# Tuning a minibinder against Piso0_001118, change by change

The target is Piso0_001118, a protein from the yeast family Debaryomycetaceae; the sequence used here may be just one domain of it. The site spans a face of strands, the neighboring loops and helices, and the C-terminal tail. The binder is an 80-residue helical miniprotein.

Target sequence: MSINTVDLKQDYDLPVNDRGELPFDLMEFETIKYISKTARQSFELRLTRGEQGRSINIRAKDGCVYITNKRLLFITASSGDVTSFALYLSVLPKIQFIHKVVAPWFGANYWEFLFHTNPSISTAFDGLPMDTYFTGSFVFSDGGTFEFYKVFDELLQDIKNNPDIDENLPRYTP

Starting binder: SDEELADYLEVLKVALEFLVSRIKNGLPNSSINDAAKMIVNIIKESGSESLLDYMADELSAQGDGQADFVRDWIIKKVRQ

Structure prediction before any mutation:
């Protein structure tokens, strides 16, 4: 996971420009899977637990969300604490990571995730405190939360071929 | 310490919300497994029987056979 590492094209536009071009270059064998329809998604990344004398809460009010076969991206449209957030899918099988959609009675739907900064792979976490839990979220002010979740979860499940059957929860049979 | 234990409890509460949501929405077993394994790790890292009891009480309160099954599995994994 990294902040401010996405190389944005000169004169880019969000979510795409007039010609439908992305604001960033695709890596080798990288294909787009999801683009948010508007720039009205917000981003938050915070410590899940309180710590005396320290608080991490990284926010961007408006931006676009992208999923590729290799990464999840948030690109800030207006001023925020970050210009970009990147989550590489190859990291997810190596860490504790869970995610969900929340559809409250009132307000916008949002996607929420919880992960642990595993000290064994510290290079996967760009300057975050190690050995602790973070909660992140995307709020989708113009809808599309479920479509985002479906695309992301399908990619995550495709990556997670877990051969360690003895460590896993057995299927429940009533 | 009491402060560390309170911090682990806050994390456990969030993780339990993820687990219960996945059970209630009928998500695949792989999705439920991910949340259950995280909860095992949280409770083990805490070293706290009170967090194990909190998890067990929360899942028991769901009135759901799958939640009871996951509860029992978490208890087993924590105590290995």
């Amino acid at each position: 996971m990294s902040i401010n590492t996405v190389d944005l094209k000169q004169d880019y536009d969000l979510p795409v420009n007039d010609r439908g071009e992305l604001p960033f270059d695709l890596m080798e064998f990288e294909t787009i899977k999801y683009i948010s329809k508007t720039a009205r998604q917000s981003f938050e990344l915070r410590l899940t637990r309180g710590e005396q004398g320290r608080s991490i809460n990284i926010r961007a009010k408006d931006g676009c969300v992208y999923i590729t076969n290799k990464r999840l991206l948030f690109i800030t449209a207006s001023s925020g604490d970050v210009t970009s957030f990147a989550l590489y899918l190859s990291v997810l099988p190596k860490i504790q990571f869970i995610h969900k959609v929340v559809a409250p009675w009132f307000g916008a739907n949002y996607w929420e995730f919880l992960f642990h900064t595993n000290p064994s792979i510290s290079t996967a976490f760009d300057g975050l405190p190690m050995d602790t839990y973070f909660t992140g979220s995307f709020v989708f002010s113009d809808g599309g939360t479920f479509e985002f979740y479906k695309v992301f979860d399908e990619l995550l499940q495709d990556i997670k071929n877990n051969p360690d059957i003895d460590e896993n929860l057995p299927r429940y049979t009533p | 310490s009491d402060e560390e234990l309170a911090d682990y409890l806050e994390v456990l509460k969030v993780a339990l919300e993820f687990l219960v949501s996945r059970i209630k929405n009928g998500l695949p077993n792989s999705s439920i497994n991910d949340a259950a394994k995280m909860i095992v790790n949280i409770i083990k890292e805490s070293g706290s029987e009170s967090l194990l009891d909190y998890m067990a009480d929360e899942l028991s309160a769901q009135g759901d056979g799958q939640a009871d099954f996951v509860r029992d599995w978490i208890i087993k994994k924590v105590r290995q």

At the start, binder helices 1 and 2 cover the target's strands around I98, L114 and Y133, while helices 2 and 4 hold the target's tail from D166 to Y172. Every structure and every effect on binding described here comes from computation, with nothing measured at the bench. Each round modifies the template, meaning the best design so far, and is judged against it.

## Round 1: F69Y

F69Y is predicted to be neutral. In binder helix 4, F69 lies against target L169, P170, R171 and Y172. Tyrosine adds a hydrogen bond to the P170 backbone but gives up the packing on R171, and the two may cancel. The template keeps F69.

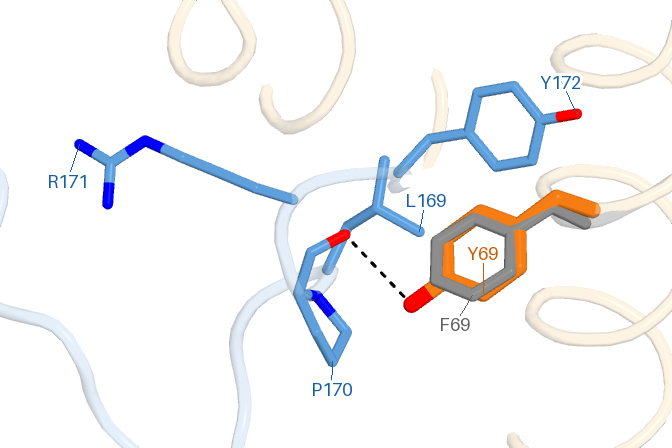
F69Y beside target L169, P170, R171 and Y172, with the old side chain in gray, the new one in orange and target residues in blue. Each close-up shows one of several predicted models, with close polar atoms joined by dashes; a bond that most other predictions lack is treated as absent in the text.

## Round 2: N29Q

N29Q is predicted to be beneficial. In binder helix 2, N29 hydrogen-bonds to the backbone of target L169 and packs against R171. Glutamine keeps both contacts and also bonds to the P170 backbone, although binder F69 loses touch with R171. The extra methylene probably lets the amide reach more of the tail's backbone. Q29 joins the template.

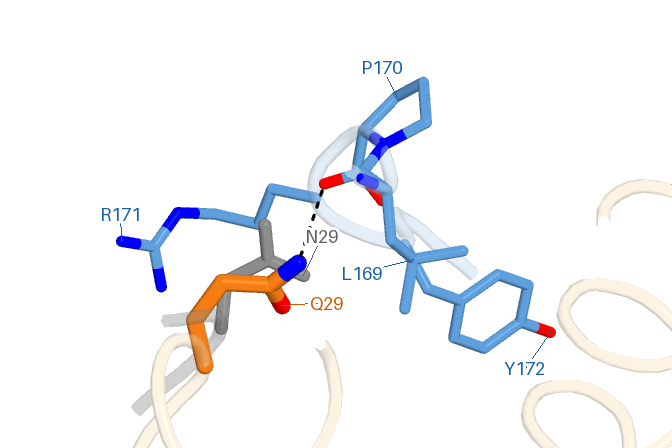
N29Q with target L169, P170, R171 and Y172.

## Round 3: Q29H

At the same position, Q29H is predicted to be deleterious. Histidine still bonds to the target's L169 backbone and rests against L169 and R171, but the bond to P170 disappears, as does binder I32's packing on L169. A rigid ring may fit this stretch less readily than a flexible amide. Q29 stays.

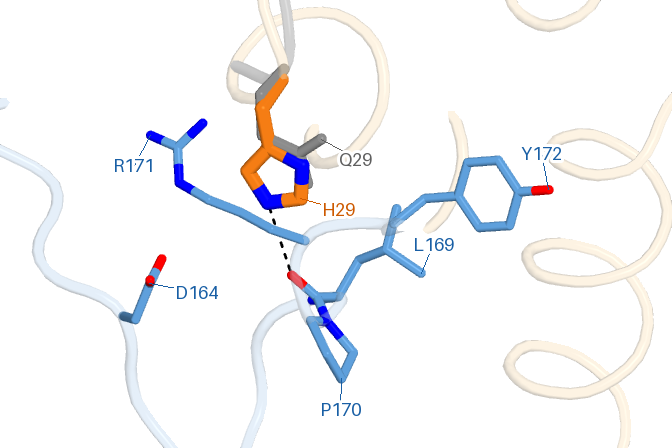
Q29H with target D164 and L169 through Y172.

## Round 4: F69Y

Repeated alongside Q29, F69Y is predicted to be neutral. Tyrosine keeps the packing on target L169, P170 and Y172 and bonds to the P170 backbone. Meanwhile, binder Q29 loses its own bond to P170, and binder I32 and V70 come away from L169. This looks like an exchange of contacts with no net gain, and the template is unchanged.

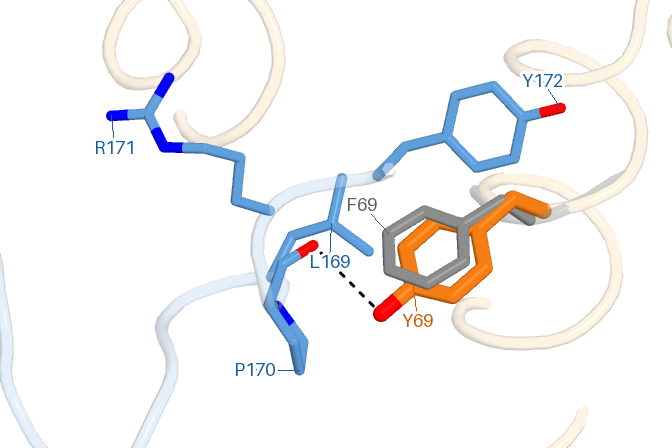
F69Y with target L169, P170, R171 and Y172.

## Round 5: M38L

M38L is predicted to be strongly deleterious. From binder helix 2, M38 reaches target Q96, F97, I98, L114 and Y133. With leucine, the complex can no longer be modelled reliably, so there are no new contacts to compare. Leucine is also hydrophobic, but shorter and branched, which suggests that reach and shape matter on this patch. M38 is retained.

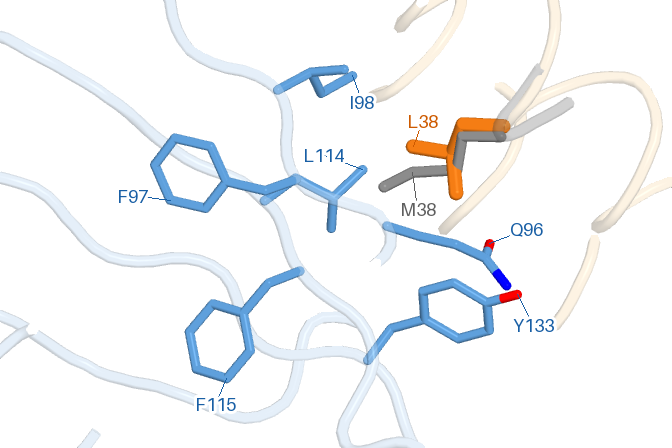
M38L among target Q96, F97, I98, L114, F115 and Y133.

## Round 6: G65P/Q66L/F69Y

The combination G65P/Q66L/F69Y is predicted to be strongly deleterious. All three positions are in binder helix 4: G65 grazes target Y172, Q66 packs against it, and F69 covers L169, P170 and Y172. The variant has no dependable binding geometry. Since F69Y alone is neutral on this template, suspicion falls on the proline, the leucine or the mixture. None is carried forward.

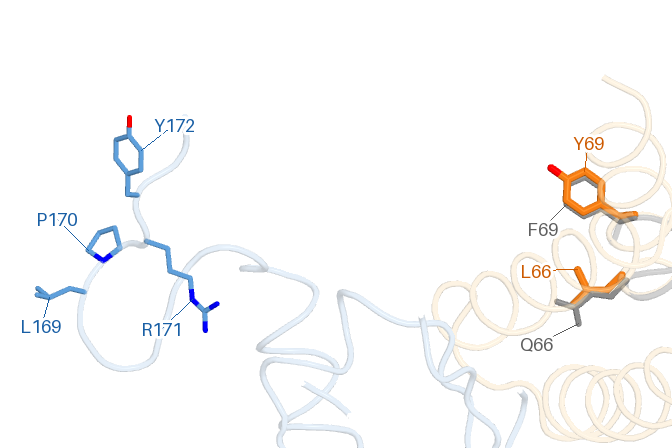
F69Y and Q66L with target L169 through Y172.

## Round 7: I42V

Trimming a side chain in binder helix 2 with I42V is predicted to be deleterious. Both residues pack against target Y133, and binder V14 even gains contact with target L114. Valine may cover the aromatic ring less snugly, but the contacts do not explain the loss. The template keeps I42.

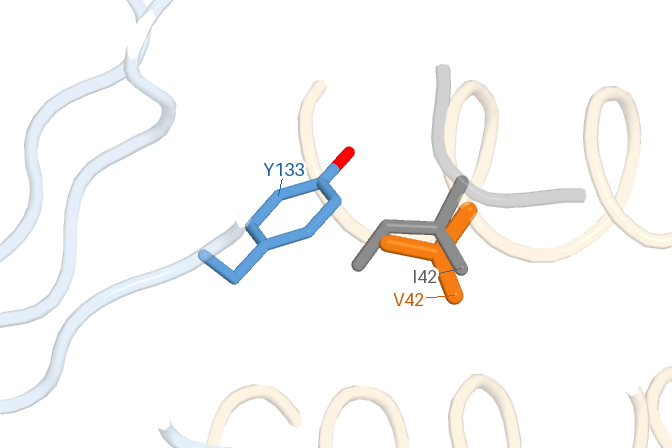
I42V next to target Y133.

## Round 8: F18W/F69W/V70A

F18W/F69W/V70A is predicted to be strongly deleterious. In the template, F18 of helix 1 sits on target I98, H99, K100, E112, F113 and L114, while F69 and V70 both touch the tail at L169. No trustworthy placement emerges for the variant. The tryptophans could crowd their sites and alanine could leave a gap, but these effects cannot be separated. All three are dropped.

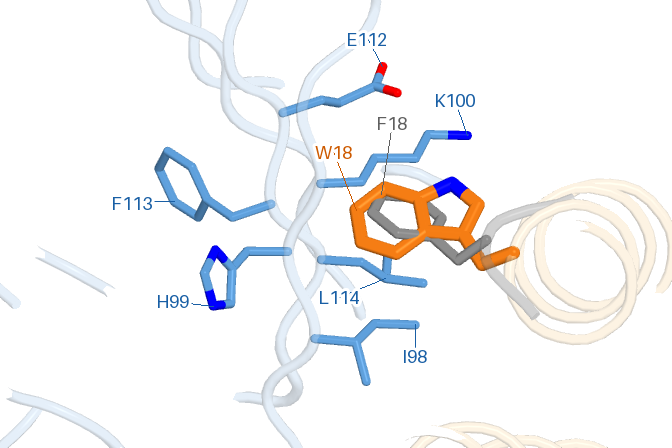
F18W against target I98, H99, K100, E112, F113 and L114.

## Round 9: N41K/E45R/G65E

Together, N41K/E45R/G65E are predicted to be deleterious. In binder helix 2, K41 still touches target Q96 but lacks asparagine's hydrogen bond to it, and R45 trades glutamate's bond to target Y133 for a salt bridge with D131. In helix 4, E65 packs against and bonds to target Y172, which glycine only grazes.

Elsewhere, binder Q29 loses its bond to target P170, and binder I32 its packing on L169. The new polar contacts apparently do not make up for the losses, and the template stands.

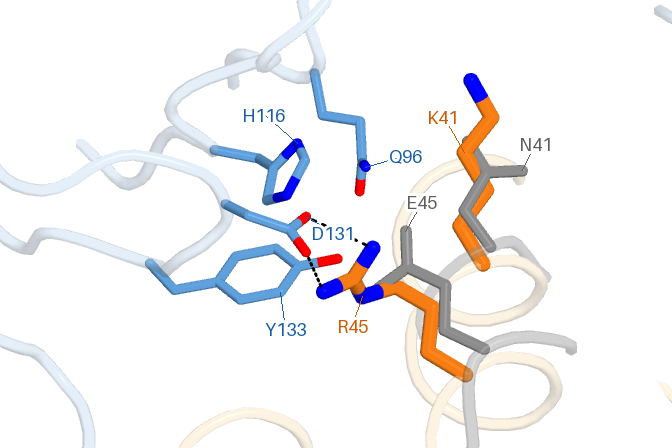
E45R and N41K with target Q96, H116, D131 and Y133.

## Round 10: E45D

E45D is predicted to be neutral. The shorter aspartate only brushes target Y133, losing the hydrogen bond, and a salt bridge between binder D7 and target R49 also goes. Neither seems to count for much, perhaps because water competes well for such polar groups. E45 remains.

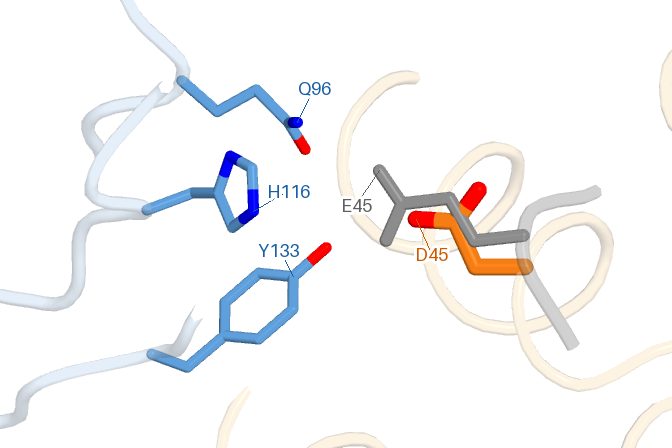
E45D near target Q96, H116 and Y133.

## Round 11: E10Q/D34N/I42L

The set E10Q/D34N/I42L is predicted to be deleterious. In binder helix 1, Q10 keeps glutamate's packing on target R49 and its bond to the G50 backbone, but no longer packs on G50. Position 34 makes only glancing contacts either way, and L42 still rests on target Y133.

Two other hydrogen bonds vanish: binder S30 to target Q157, and binder K77 to the target's D166 backbone. Removing two negative charges near basic target residues could hurt, as could reshaping position 42, but no cause is isolated. The set is discarded.

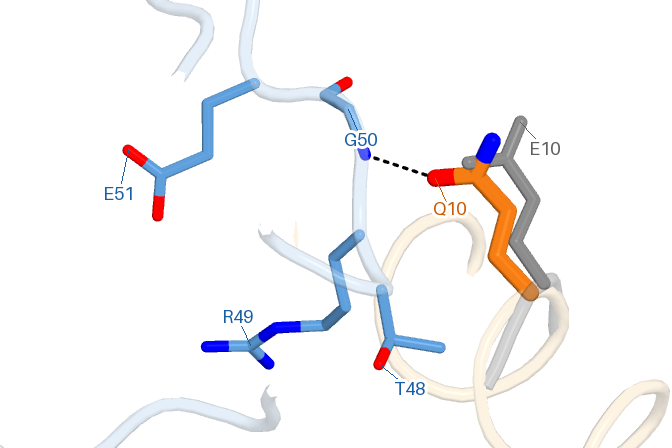
E10Q beside target T48, R49, G50 and E51.

## Round 12: S21D/P28S/G65P

S21D/P28S/G65P is predicted to be beneficial. In binder helix 1, S21 hardly reaches target K100, whereas D21 packs against it, putting an acid beside a lysine. Loop position 28 shifts from a faint contact with target D153 to one with Q157, and P65 grazes target Y172 as glycine does.

D21 offers the most visible explanation, though the other two could act through backbone shape. Proline at 65 is evidently tolerable, at least in this setting. All three enter the template.

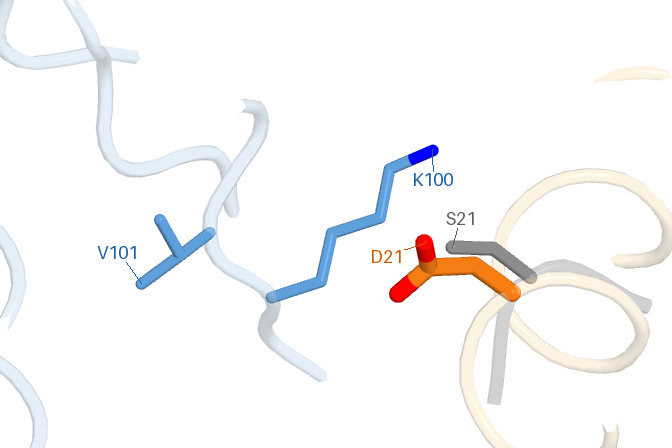
S21D with target K100 and V101.

## Round 13: E49Q/Q66L/F69Y

E49Q/Q66L/F69Y is predicted to be strongly deleterious. Binder position 49, in helix 3, has no consistent target contact before or after. L66 packs on target Y172 just as glutamine does, and Y69 adds packing on L169 and a bond to the P170 backbone. Binder I32 and V70 both lose L169.

Similar losses are harmless in round 4, so the contacts do not account for a drop this large. Q66L also appears in round 6, making it a suspect, though it is never tested alone. The template is unchanged.

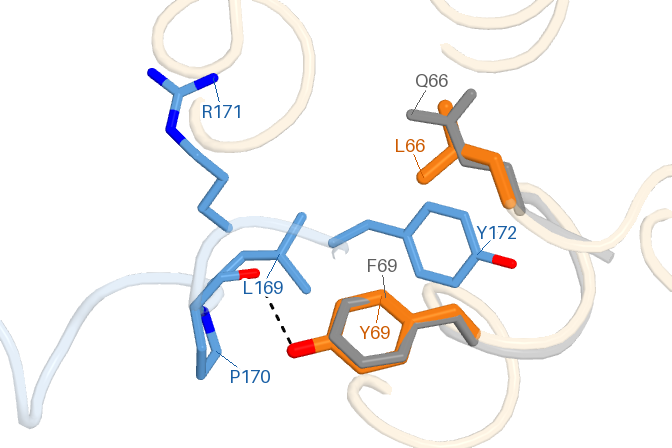
F69Y and Q66L with target L169, P170, R171 and Y172.

## Round 14: Q29N/Q66E/F69Y

The predicted effect of Q29N/Q66E/F69Y is neutral. On this template, glutamine and asparagine at binder position 29 make the same contacts, with the target's L169 backbone and R171. E66 keeps the packing on target Y172, and Y69 gains L169 and the P170 backbone bond while binder V70 loses L169. Compared with round 13, this hints that position 66 prefers a polar side chain. Nothing is adopted.

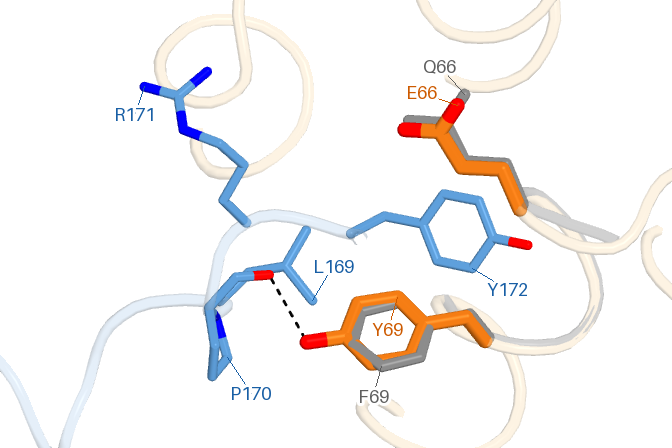
F69Y and Q66E with target L169 through Y172.

## Round 15: R22D/L27M/F69Y

R22D/L27M/F69Y is predicted to be strongly beneficial. In binder helix 1, R22 packs on target K100 and hydrogen-bonds to Y149, while D22 makes no lasting contact. In the adjoining loop, M27 packs against target Y149, which leucine does not steadily reach. Y69 again adds packing on target L169 and the P170 backbone bond.

Binder D21 now forms a salt bridge with target K100, and binder S30 bonds to target K160, while binder I32 loses L169. Removing the arginine plausibly relieves repulsion with K100, and flexible methionine suits an aromatic surface. F69Y alone is neutral on earlier templates, which points toward the other two changes without isolating either. All three go into the template.

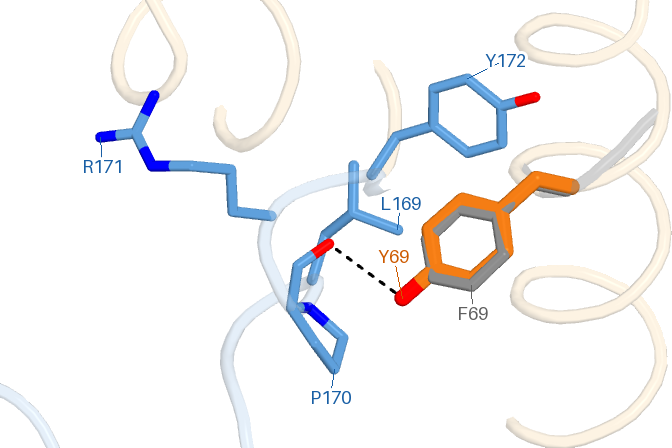
F69Y against target L169, P170, R171 and Y172.

## Round 16: F18L

F18L is predicted to be strongly deleterious. Leucine holds on to target I98, H99 and K100 but loses E112, F113 and L114, and binder Y8 stops packing on target R49. The flat phenyl ring seems to span two strands where the smaller side chain covers only one. F18 stays.

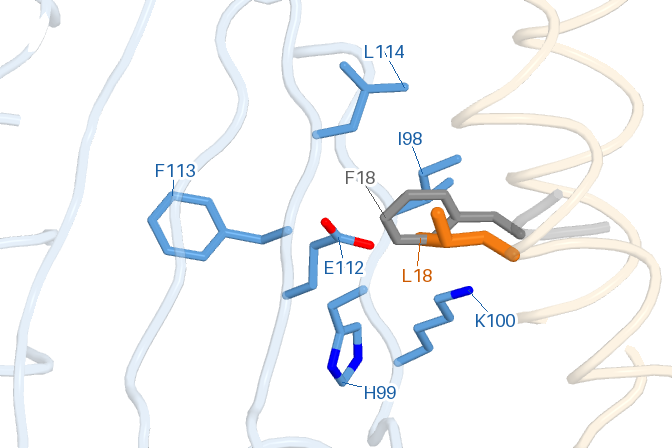
F18L with target I98, H99, K100, E112, F113 and L114.

## Round 17: V14H/A35F/M38W

Enlarging three binder side chains with V14H/A35F/M38W is predicted to be deleterious. H14 packs on target L114, which valine only skims. F35 extends alanine's contact with target I98 to H99 and K100, and W38 keeps methionine's partners except F97.

Helix 1 also meets target R49 differently: binder D7, Y8 and V11 stop packing on it, A6 starts, and E3 and D7 form salt bridges to it. The added bulk may be displacing the helix, though no single change can be blamed. The template is kept.

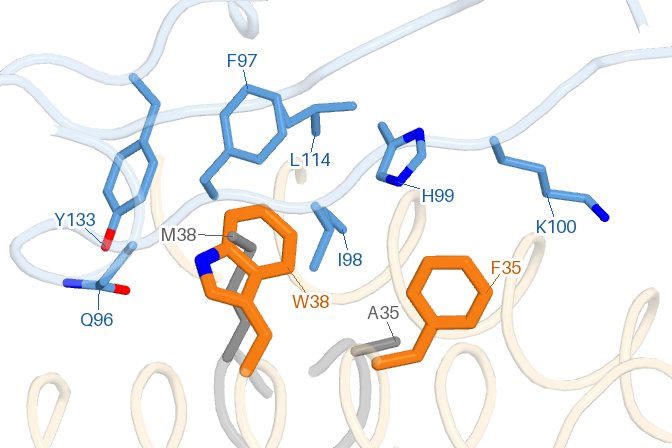
M38W and A35F among target Q96 through K100, L114 and Y133.

## The final design

The best design comes from round 15 and carries S21D/R22D/L27M/P28S/N29Q/G65P/F69Y. It is predicted to bind much better than the starting design, with a confidently modelled interface.

Final binder: SDEELADYLEVLKVALEFLVDDIKNGMSQSSINDAAKMIVNIIKESGSESLLDYMADELSAQGDPQADYVRDWIIKKVRQ

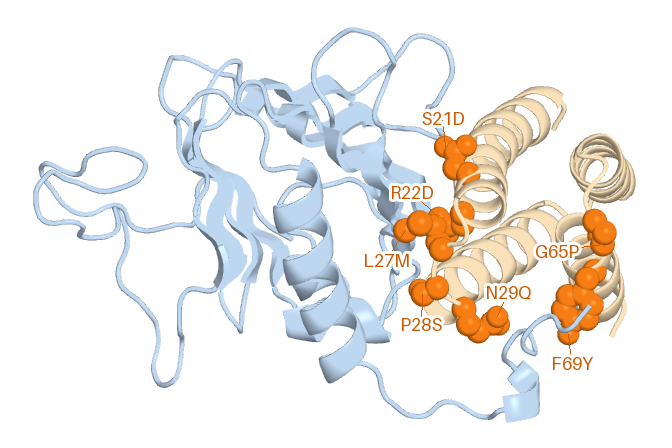
The whole final complex, with the target in pale blue, the binder in pale orange and the side chains that differ from the start as orange spheres.

## What this target wants from a binder

On the target's strands, the predictions favor well-fitted hydrophobic side chains: phenylalanine at binder position 18, methionine at 38 and isoleucine at 42. Around target K100 and Y149, they favor acids at binder positions 21 and 22 and methionine at 27, although that support comes from combined changes.

Along the target's tail, they favor an amide at binder position 29, with glutamine ahead of asparagine in the one direct comparison, a polar residue at 66, and phenylalanine or tyrosine at 69. Binder N33, K37, W73 and K77 also hold the tail but are never varied. Position 45 accepts either acid.

The changes to avoid are leucine at 18 or 38, valine at 42 and histidine at 29, each predicted to weaken binding on its own. Leucine at 66 and several bulky substitutions at once are also disfavored, with less certainty about which residue is responsible.